Student: The target is a bacterial hemerythrin domain-containing protein.

Target sequence: MDAIALLRNDHRSVERLFKQFEKAGPKAHKTRRQIADKIVAELSAHAVIEEQVFYPAVRENVPDAEDDVLEGLEEHHVVKWTLSEVESMDPEHERFVPKMTVLMESVRHHVEEEEGEMFPTVREAMTRKQLAELGDAMANFKEIAPTKPHPRAPDQPPAGAARAVASTMKKAGAAKKKASAVKRKAAAKKG

Starting minibinder sequence: NNFPPGMTEEERIIQEAIDELQRELRRLHKLWFKAYESGEPESWELMGEILEVLAMIDALRAN

Predicted complex (target, then binder):
């Protein structure tokens, strides 16, 4: 699954949770809390994957998407602070549902901008192979990504560290060569 | 002989390599998360190491 397909699947998964939240009745406080917890977990992991893996790769390879990435980072900032407030909020608080409503609308807007503007630009500039390798890295990292919001954590590498992240594709290639060597040694021992 | 019956020598060697890499991944992830939460620039170098280990595991699992 390529990087964009993975992110679109995450967007659809979160939208399903939004609809479940909107369908919960006005007195379904436990159900609303449970759905909100799932939303917090999915959006937290999704944001970290974009900030730590996807956006740095896009900035390195797709200069035409730079403004879209920077806007997305600001939208992430707003969303992550809202997630941190919702995470600890009593579902019976009069502001809980309004805060979830603003969160869902903020995320829907962010998704619309990514899918309508950034993703087409990225598909024009990156090859299918690049997007597939990036998608593999993102899917693998997703299994260990934080599921709580960390709005104070850095969302982009400092100038001196940008090269290390931008070389992610070279490191993946080196890793595949090392794995092939292990497989060749294992095959040679097969009698 | 720590592996299921019917596993070939080749499969055992590959699985042992994966297990070692998963131990390294757990170590790197712990270090990464500490640096990430604290805003330390080391988190970005550790991210690169994590991605390399994950790519190795993925490649070893592929046929």
């Amino acid at each position: 699954m390529d990087a964009i397909a993975l992110l679109r699947n995450d967007h659809r998964s979160v939208e399903r949770l939004f609809k479940q939240f909107e369908k919960a009745g006005p007195k379904a406080h436990k159900t609303r809390r449970q759905i909100a917890d799932k939303i917090v977990a999915e959006l937290s992991a999704h944001a970290v994957i974009e900030e730590q893996v996807f956006y740095p790769a896009v900035r390195e390879n797709v200069p035409d998407a730079e403004d879209d990435v920077l806007e997305g980072l600001e939208e992430h900032h707003v969303v992550k602070w809202t997630l941190s407030e919702v995470e600890s909020m009593d579902p019976e608080h009069e502001r809980f549902v309004p805060k979830m409503t603003v969160l869902m609308e903020s995320v829907r807007h962010h998704v619309e901008e990514e899918e309508g503007e950034m993703f087409p630009t990225v598909r024009e500039a990156m090859t299918r192979k690049q997007l597939a390798e990036l998608g593999d890295a993102m899917a693998n990292f997703k299994e260990i990504a934080p599921t709580k919001p960390h709005p104070r954590a850095p969302d982009q590498p400092p100038a001196g560290a940008a090269r290390a992240v931008a070389s992610t594709m070279k490191k993946a290639g080196a890793a595949k060569k090392k794995a092939s060597a292990v497989k060749r040694k294992a095959a040679a021992k097969k009698g | 002989n720590n592996f299921p019956p019917g596993m070939t020598e080749e499969e055992r060697i590959i699985q042992e390599a994966i297990d070692e890499l998963q131990r390294e991944l757990r170590r790197l992830h712990k270090l990464w998360f500490k640096a990430y939460e604290s805003g330390e620039p080391e988190s970005w170098e550790l991210m690169g190491e994590i991605l390399e280990v994950l790519a190795m595991i993925d490649a070893l699992r592929a046929n």

Tutor: All the structures and effects here are computational predictions, judged at the binding interface, and none is measured.

Student: What does E10->I + L54->E do to the binder?

Tutor: The pair is computed to be unfavorable, so the starting design remains the template, the best design so far. There, E10 in the binder's first helix rests against target A186 and A187, and L54 in its second helix meets target N140. The variant cannot be placed reliably on the target, so contacts cannot tell us which swap is responsible.

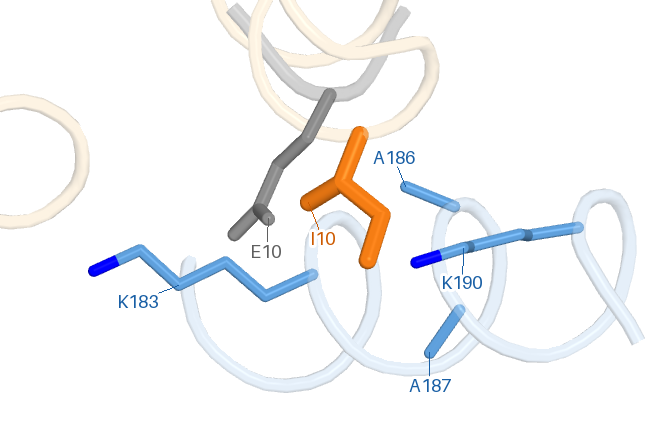
E10->I is shown near target K183, A186, A187 and K190, with the old side chain gray, the new one orange and target residues blue. Here and below, any dashes link polar atoms that lie close in one sampled model; the text counts only contacts that most of the models share.

Student: How about M47->Y?

Tutor: This is also computed to be unfavorable. Binder M47, in the second helix, lies against target Q52 and F141. No dependable binding arrangement emerges with tyrosine, perhaps because its rigid ring needs more room than the flexible methionine.

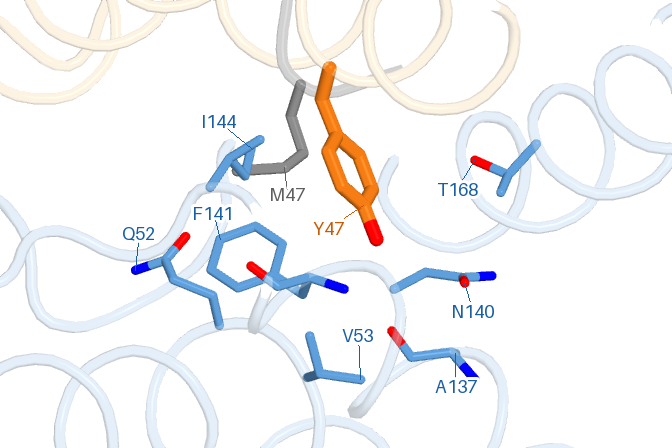
M47->Y is shown among target Q52, V53 and F141.

Student: And H29->Y + W44->V?

Tutor: Together they are computed to be unfavorable. In the first helix, Y29 still touches target I144 but loses histidine's hydrogen bond to that residue's backbone. In the second, the small V44 keeps target P158 and A161 and adds A164, but gives up Q52, Q156, P157 and V165. Binder Y36 also leaves target H150. Either swap could account for the decline.

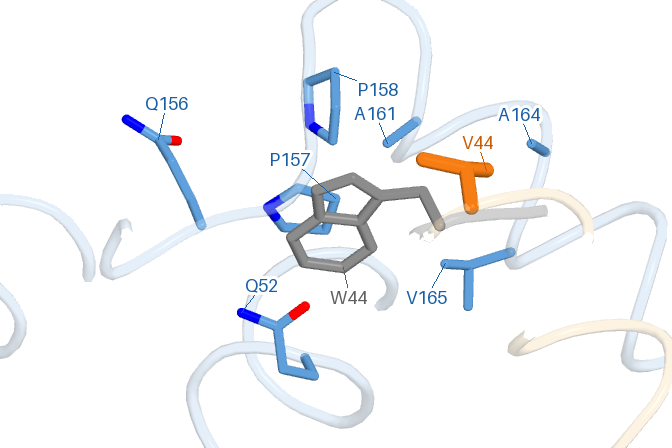
W44->V is shown beside target Q52, P157, P158 and A161.

Student: What happens with L54->F?

Tutor: That swap is computed to be favorable and enters the template. Leucine reaches only target N140, whereas phenylalanine also covers E143 and I144, and binder D58 gains a hydrogen bond to target N140. The broad ring probably buries more of this target helix.

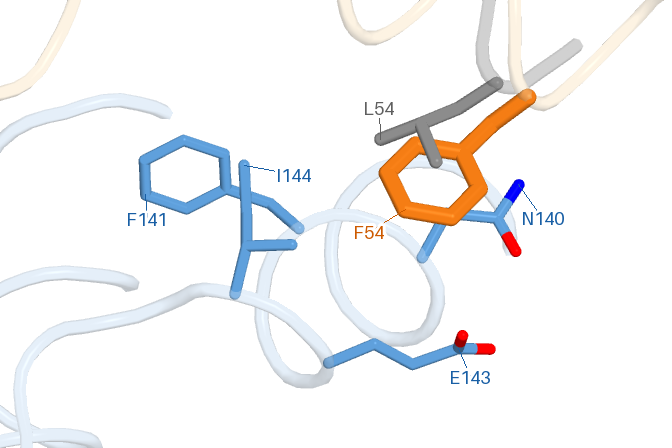
L54->F is shown against target N140, F141, E143 and I144.

Student: What about F54->H?

Tutor: Histidine is computed to be strongly unfavorable. It holds on to target N140 but loses E143 and I144. Aromatic character alone seems insufficient, since this smaller, more polar ring does not span the patch.

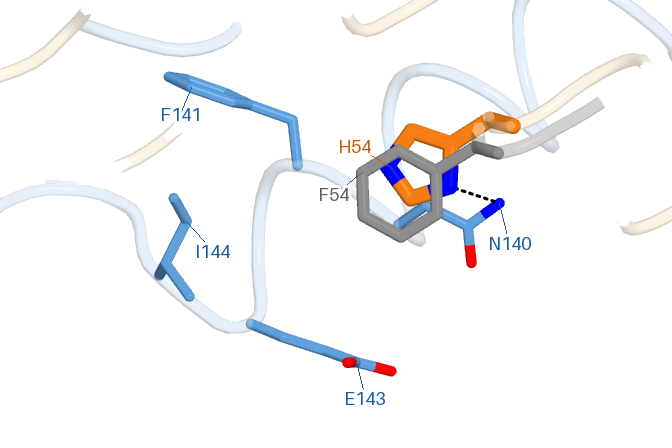
F54->H is shown near target N140, E143 and I144.

Student: And H29->Y + F54->Q?

Tutor: This variant is computed to be much less favorable than the template, and its position on the target is uncertain. Both replaced residues touch target I144 in the template, so the pair may disturb that site from two sides.

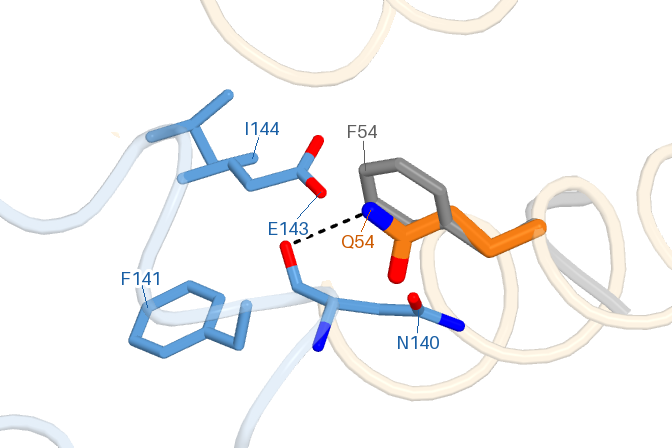
F54->Q is shown alongside target N140, E143 and I144.

Student: How does W32->E fare?

Tutor: It is computed to be unfavorable by a wide margin. Binder W32, in the first helix, sits against target F141 and P146. The variant yields no trustworthy complex, but a short, charged side chain is plausibly a poor substitute for a large ring on that nonpolar surface.

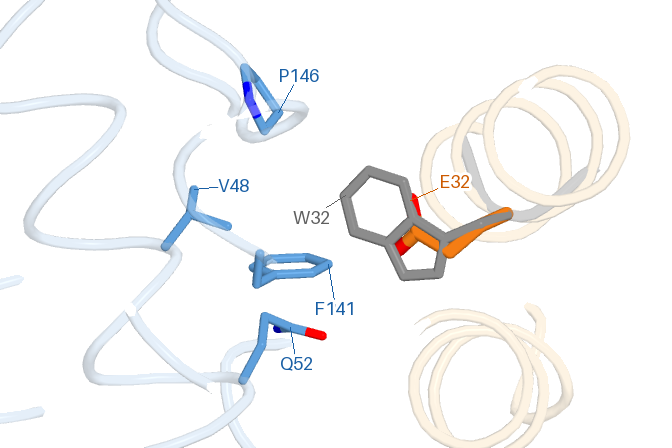
W32->E is laid onto the template's pose near target V48, Q52, F141 and P146.

Student: What comes of D58->S + L60->Q?

Tutor: These swaps, late in the second helix, are computed to be unfavorable. Serine only grazes target N140, losing aspartate's hydrogen bond. Glutamine keeps leucine's contact with target A179 and hydrogen bonds to its backbone, but loses V182. Elsewhere, binder E10 leaves target A186 and A187, and binder R12 approaches the similarly positive target K190. The new bond apparently cannot offset all this.

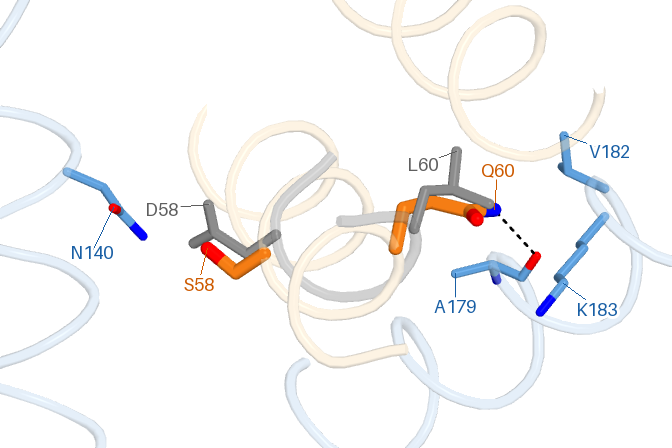
D58->S + L60->Q is shown with target N140, A179, V182 and K183.

Student: And H29->W + Y36->H?

Tutor: The combination is computed to be highly unfavorable, with no reliable placement. In the template, H29 bonds to the backbone of target I144, and Y36, further along the first helix, touches target Q52, H150 and A153. Added bulk at 29 or a smaller ring at 36 could be the cause.

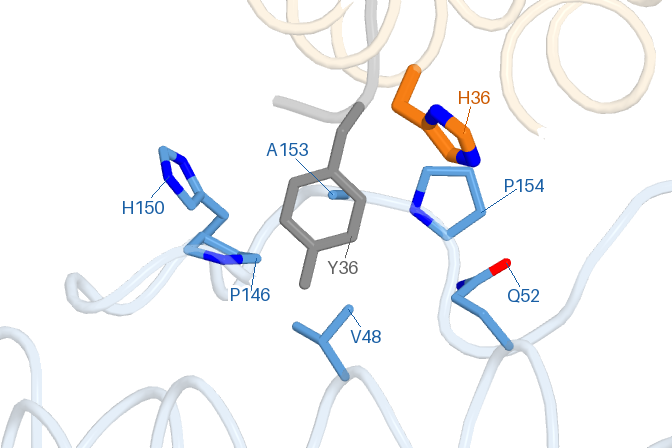
Y36->H is shown near target Q52, H150 and A153.

Student: What does S43->Q + M47->A do?

Tutor: It is computed to be favorable, and both swaps join F54 in the template. In the second helix, S43 has no consistent partner, while the longer glutamine hydrogen bonds to target Q52. Alanine keeps target F141 but drops methionine's contacts with Q52, V53 and V165.

Meanwhile, binder W32 gains contact with target V48 and Q52, including a hydrogen bond to Q52, although binder Y36 loses target Q52 and binder W44 loses target Q156. Alanine may make room for this arrangement, which would fit the M47->Y result, but neither swap can be credited alone.

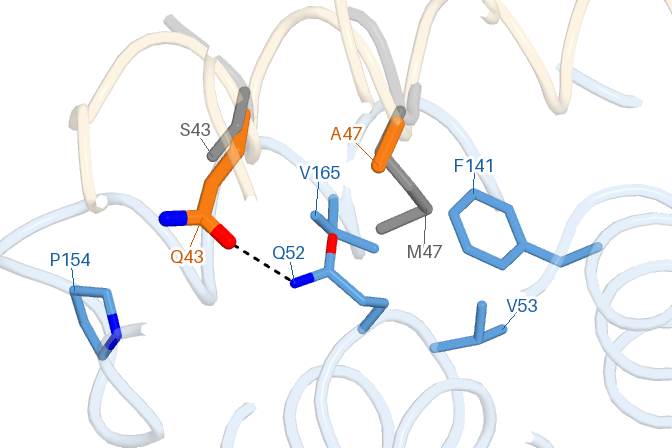
S43->Q + M47->A is shown among target Q52, V53, F141, P154 and V165.

Student: How about Q43->A + F54->L?

Tutor: That pair is computed to be strongly unfavorable. Alanine cannot form the hydrogen bond and merely brushes target Q52 and P154. Leucine again reaches only target N140, losing E143 and I144. A few contacts appear elsewhere, such as binder P41 with target P158, but they do not seem to compensate.

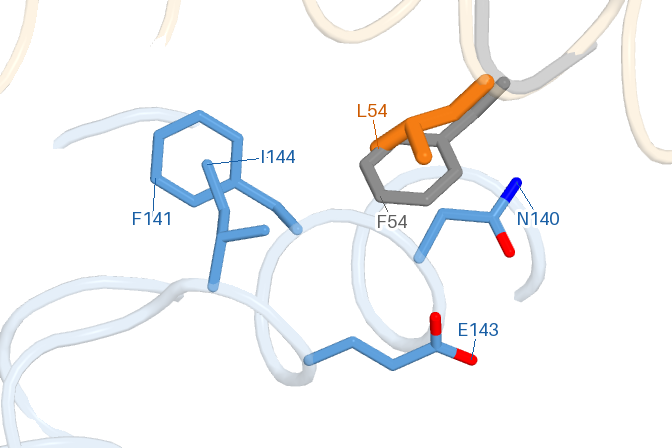
F54->L is shown beside target N140, E143 and I144.

Student: And H29->R + E52->D?

Tutor: This variant is computed to be favorable and becomes the template. Arginine preserves both the contact with target I144 and the hydrogen bond to its backbone. In the second helix, the shorter aspartate forms a salt bridge with target K171, replacing glutamate's bridge to K178. Binder W32 also gains target I144, and binder W44 gains target D155 and Q156. The benefit may come from the new charge pairing or from better seated tryptophans, and the swaps' shares cannot be separated.

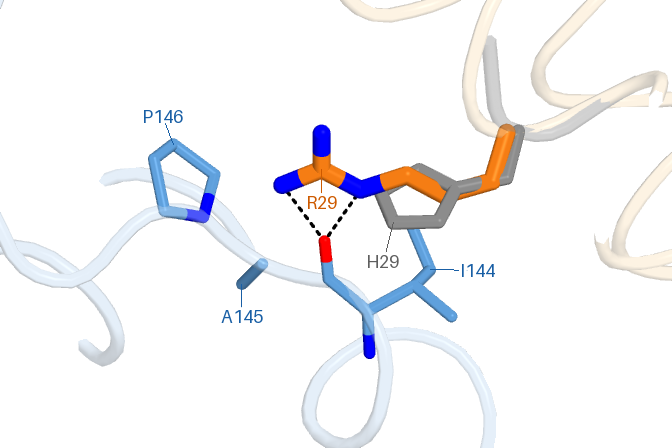
H29->R is shown next to target I144, A145 and P146.

Student: What happens with E37->Y + I50->Y?

Tutor: The effect is computed to be very unfavorable, and no convincing complex emerges. In the template, E37 in the first helix only skims target H150, while I50 in the second nestles against target F141 and I144. Tyrosine might crowd that nonpolar spot, though the swap at 37 could contribute.

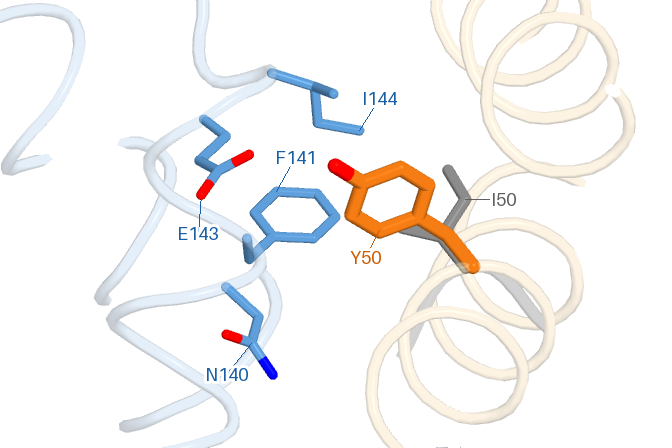
I50->Y is shown near target N140, F141, E143 and I144.

Student: And L51->F + L60->E?

Tutor: These too are computed to be strongly unfavorable, leaving the binder's placement unresolved. On the template's second helix, L51 fits among target V53, A137, F141 and T168, and L60 lies on target A179 and V182. Phenylalanine may overfill the first site, and glutamate's charge may suit the second poorly.

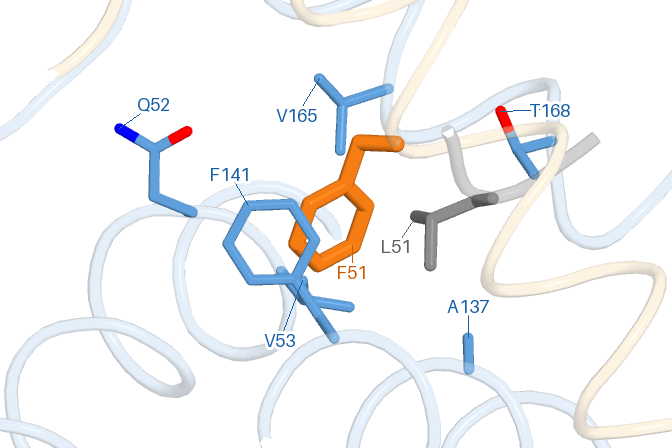
L51->F is laid onto the template's pose among target V53, A137, F141 and T168.

Student: What about W44->Y?

Tutor: It is computed to be roughly neutral, so the template keeps tryptophan. Tyrosine retains target Q52 and P157 and adds P158, but loses E51, D155, Q156, A161 and V165. Binder Y36 and Q43 pick up target V48 and P154, respectively, which may help balance the losses.

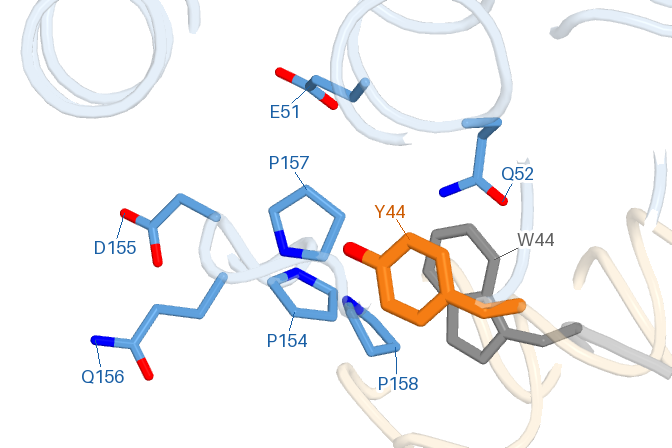
W44->Y is shown with target Q52, Q156, P157 and P158.

Student: Which design is best overall?

Tutor: The template carrying H29->R + S43->Q + M47->A + E52->D + L54->F. It is computed to be far more favorable than the start, with a confidently predicted interface.

Final sequence: NNFPPGMTEEERIIQEAIDELQRELRRLRKLWFKAYESGEPEQWELAGEILDVFAMIDALRAN

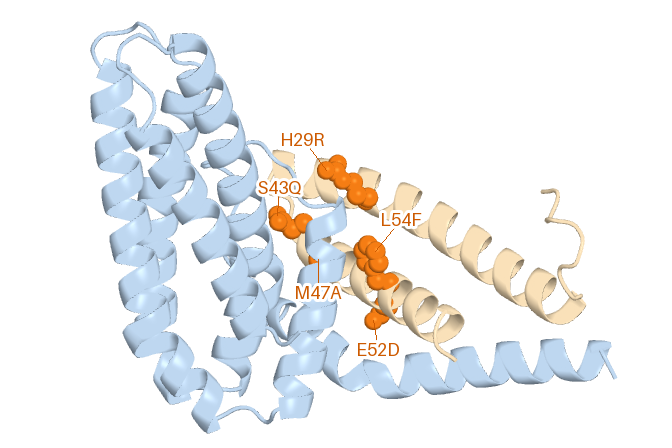
The final complex shows the target in pale blue and the binder in pale orange, with side chains that differ from the start as orange spheres.

Student: So what does this target want from a binder?

Tutor: The predictions favor nonpolar coverage around target F141 and I144. Single swaps give the clearest evidence, preferring phenylalanine over leucine or histidine at binder position 54, and tryptophan over glutamate at 32. The binder's aliphatic I50 and L51 complete that patch, its L60 covers target A179 and V182, and either tryptophan or tyrosine serves at 44, by the target loop around P157.

Paired swaps give less certain support for glutamine at 43 bonding to target Q52 beside a small residue at 47, and for arginine at 29 bonding to the target backbone together with aspartate at 52 facing target K171. Aspartate at 58 adds a hydrogen bond to target N140.

The predictions argue against glutamate at 32, tyrosine at 47 and smaller or polar residues at 54. More tentatively, they discourage bulky rings at 50 and 51, valine at 44, and polar replacements for the binder's L60.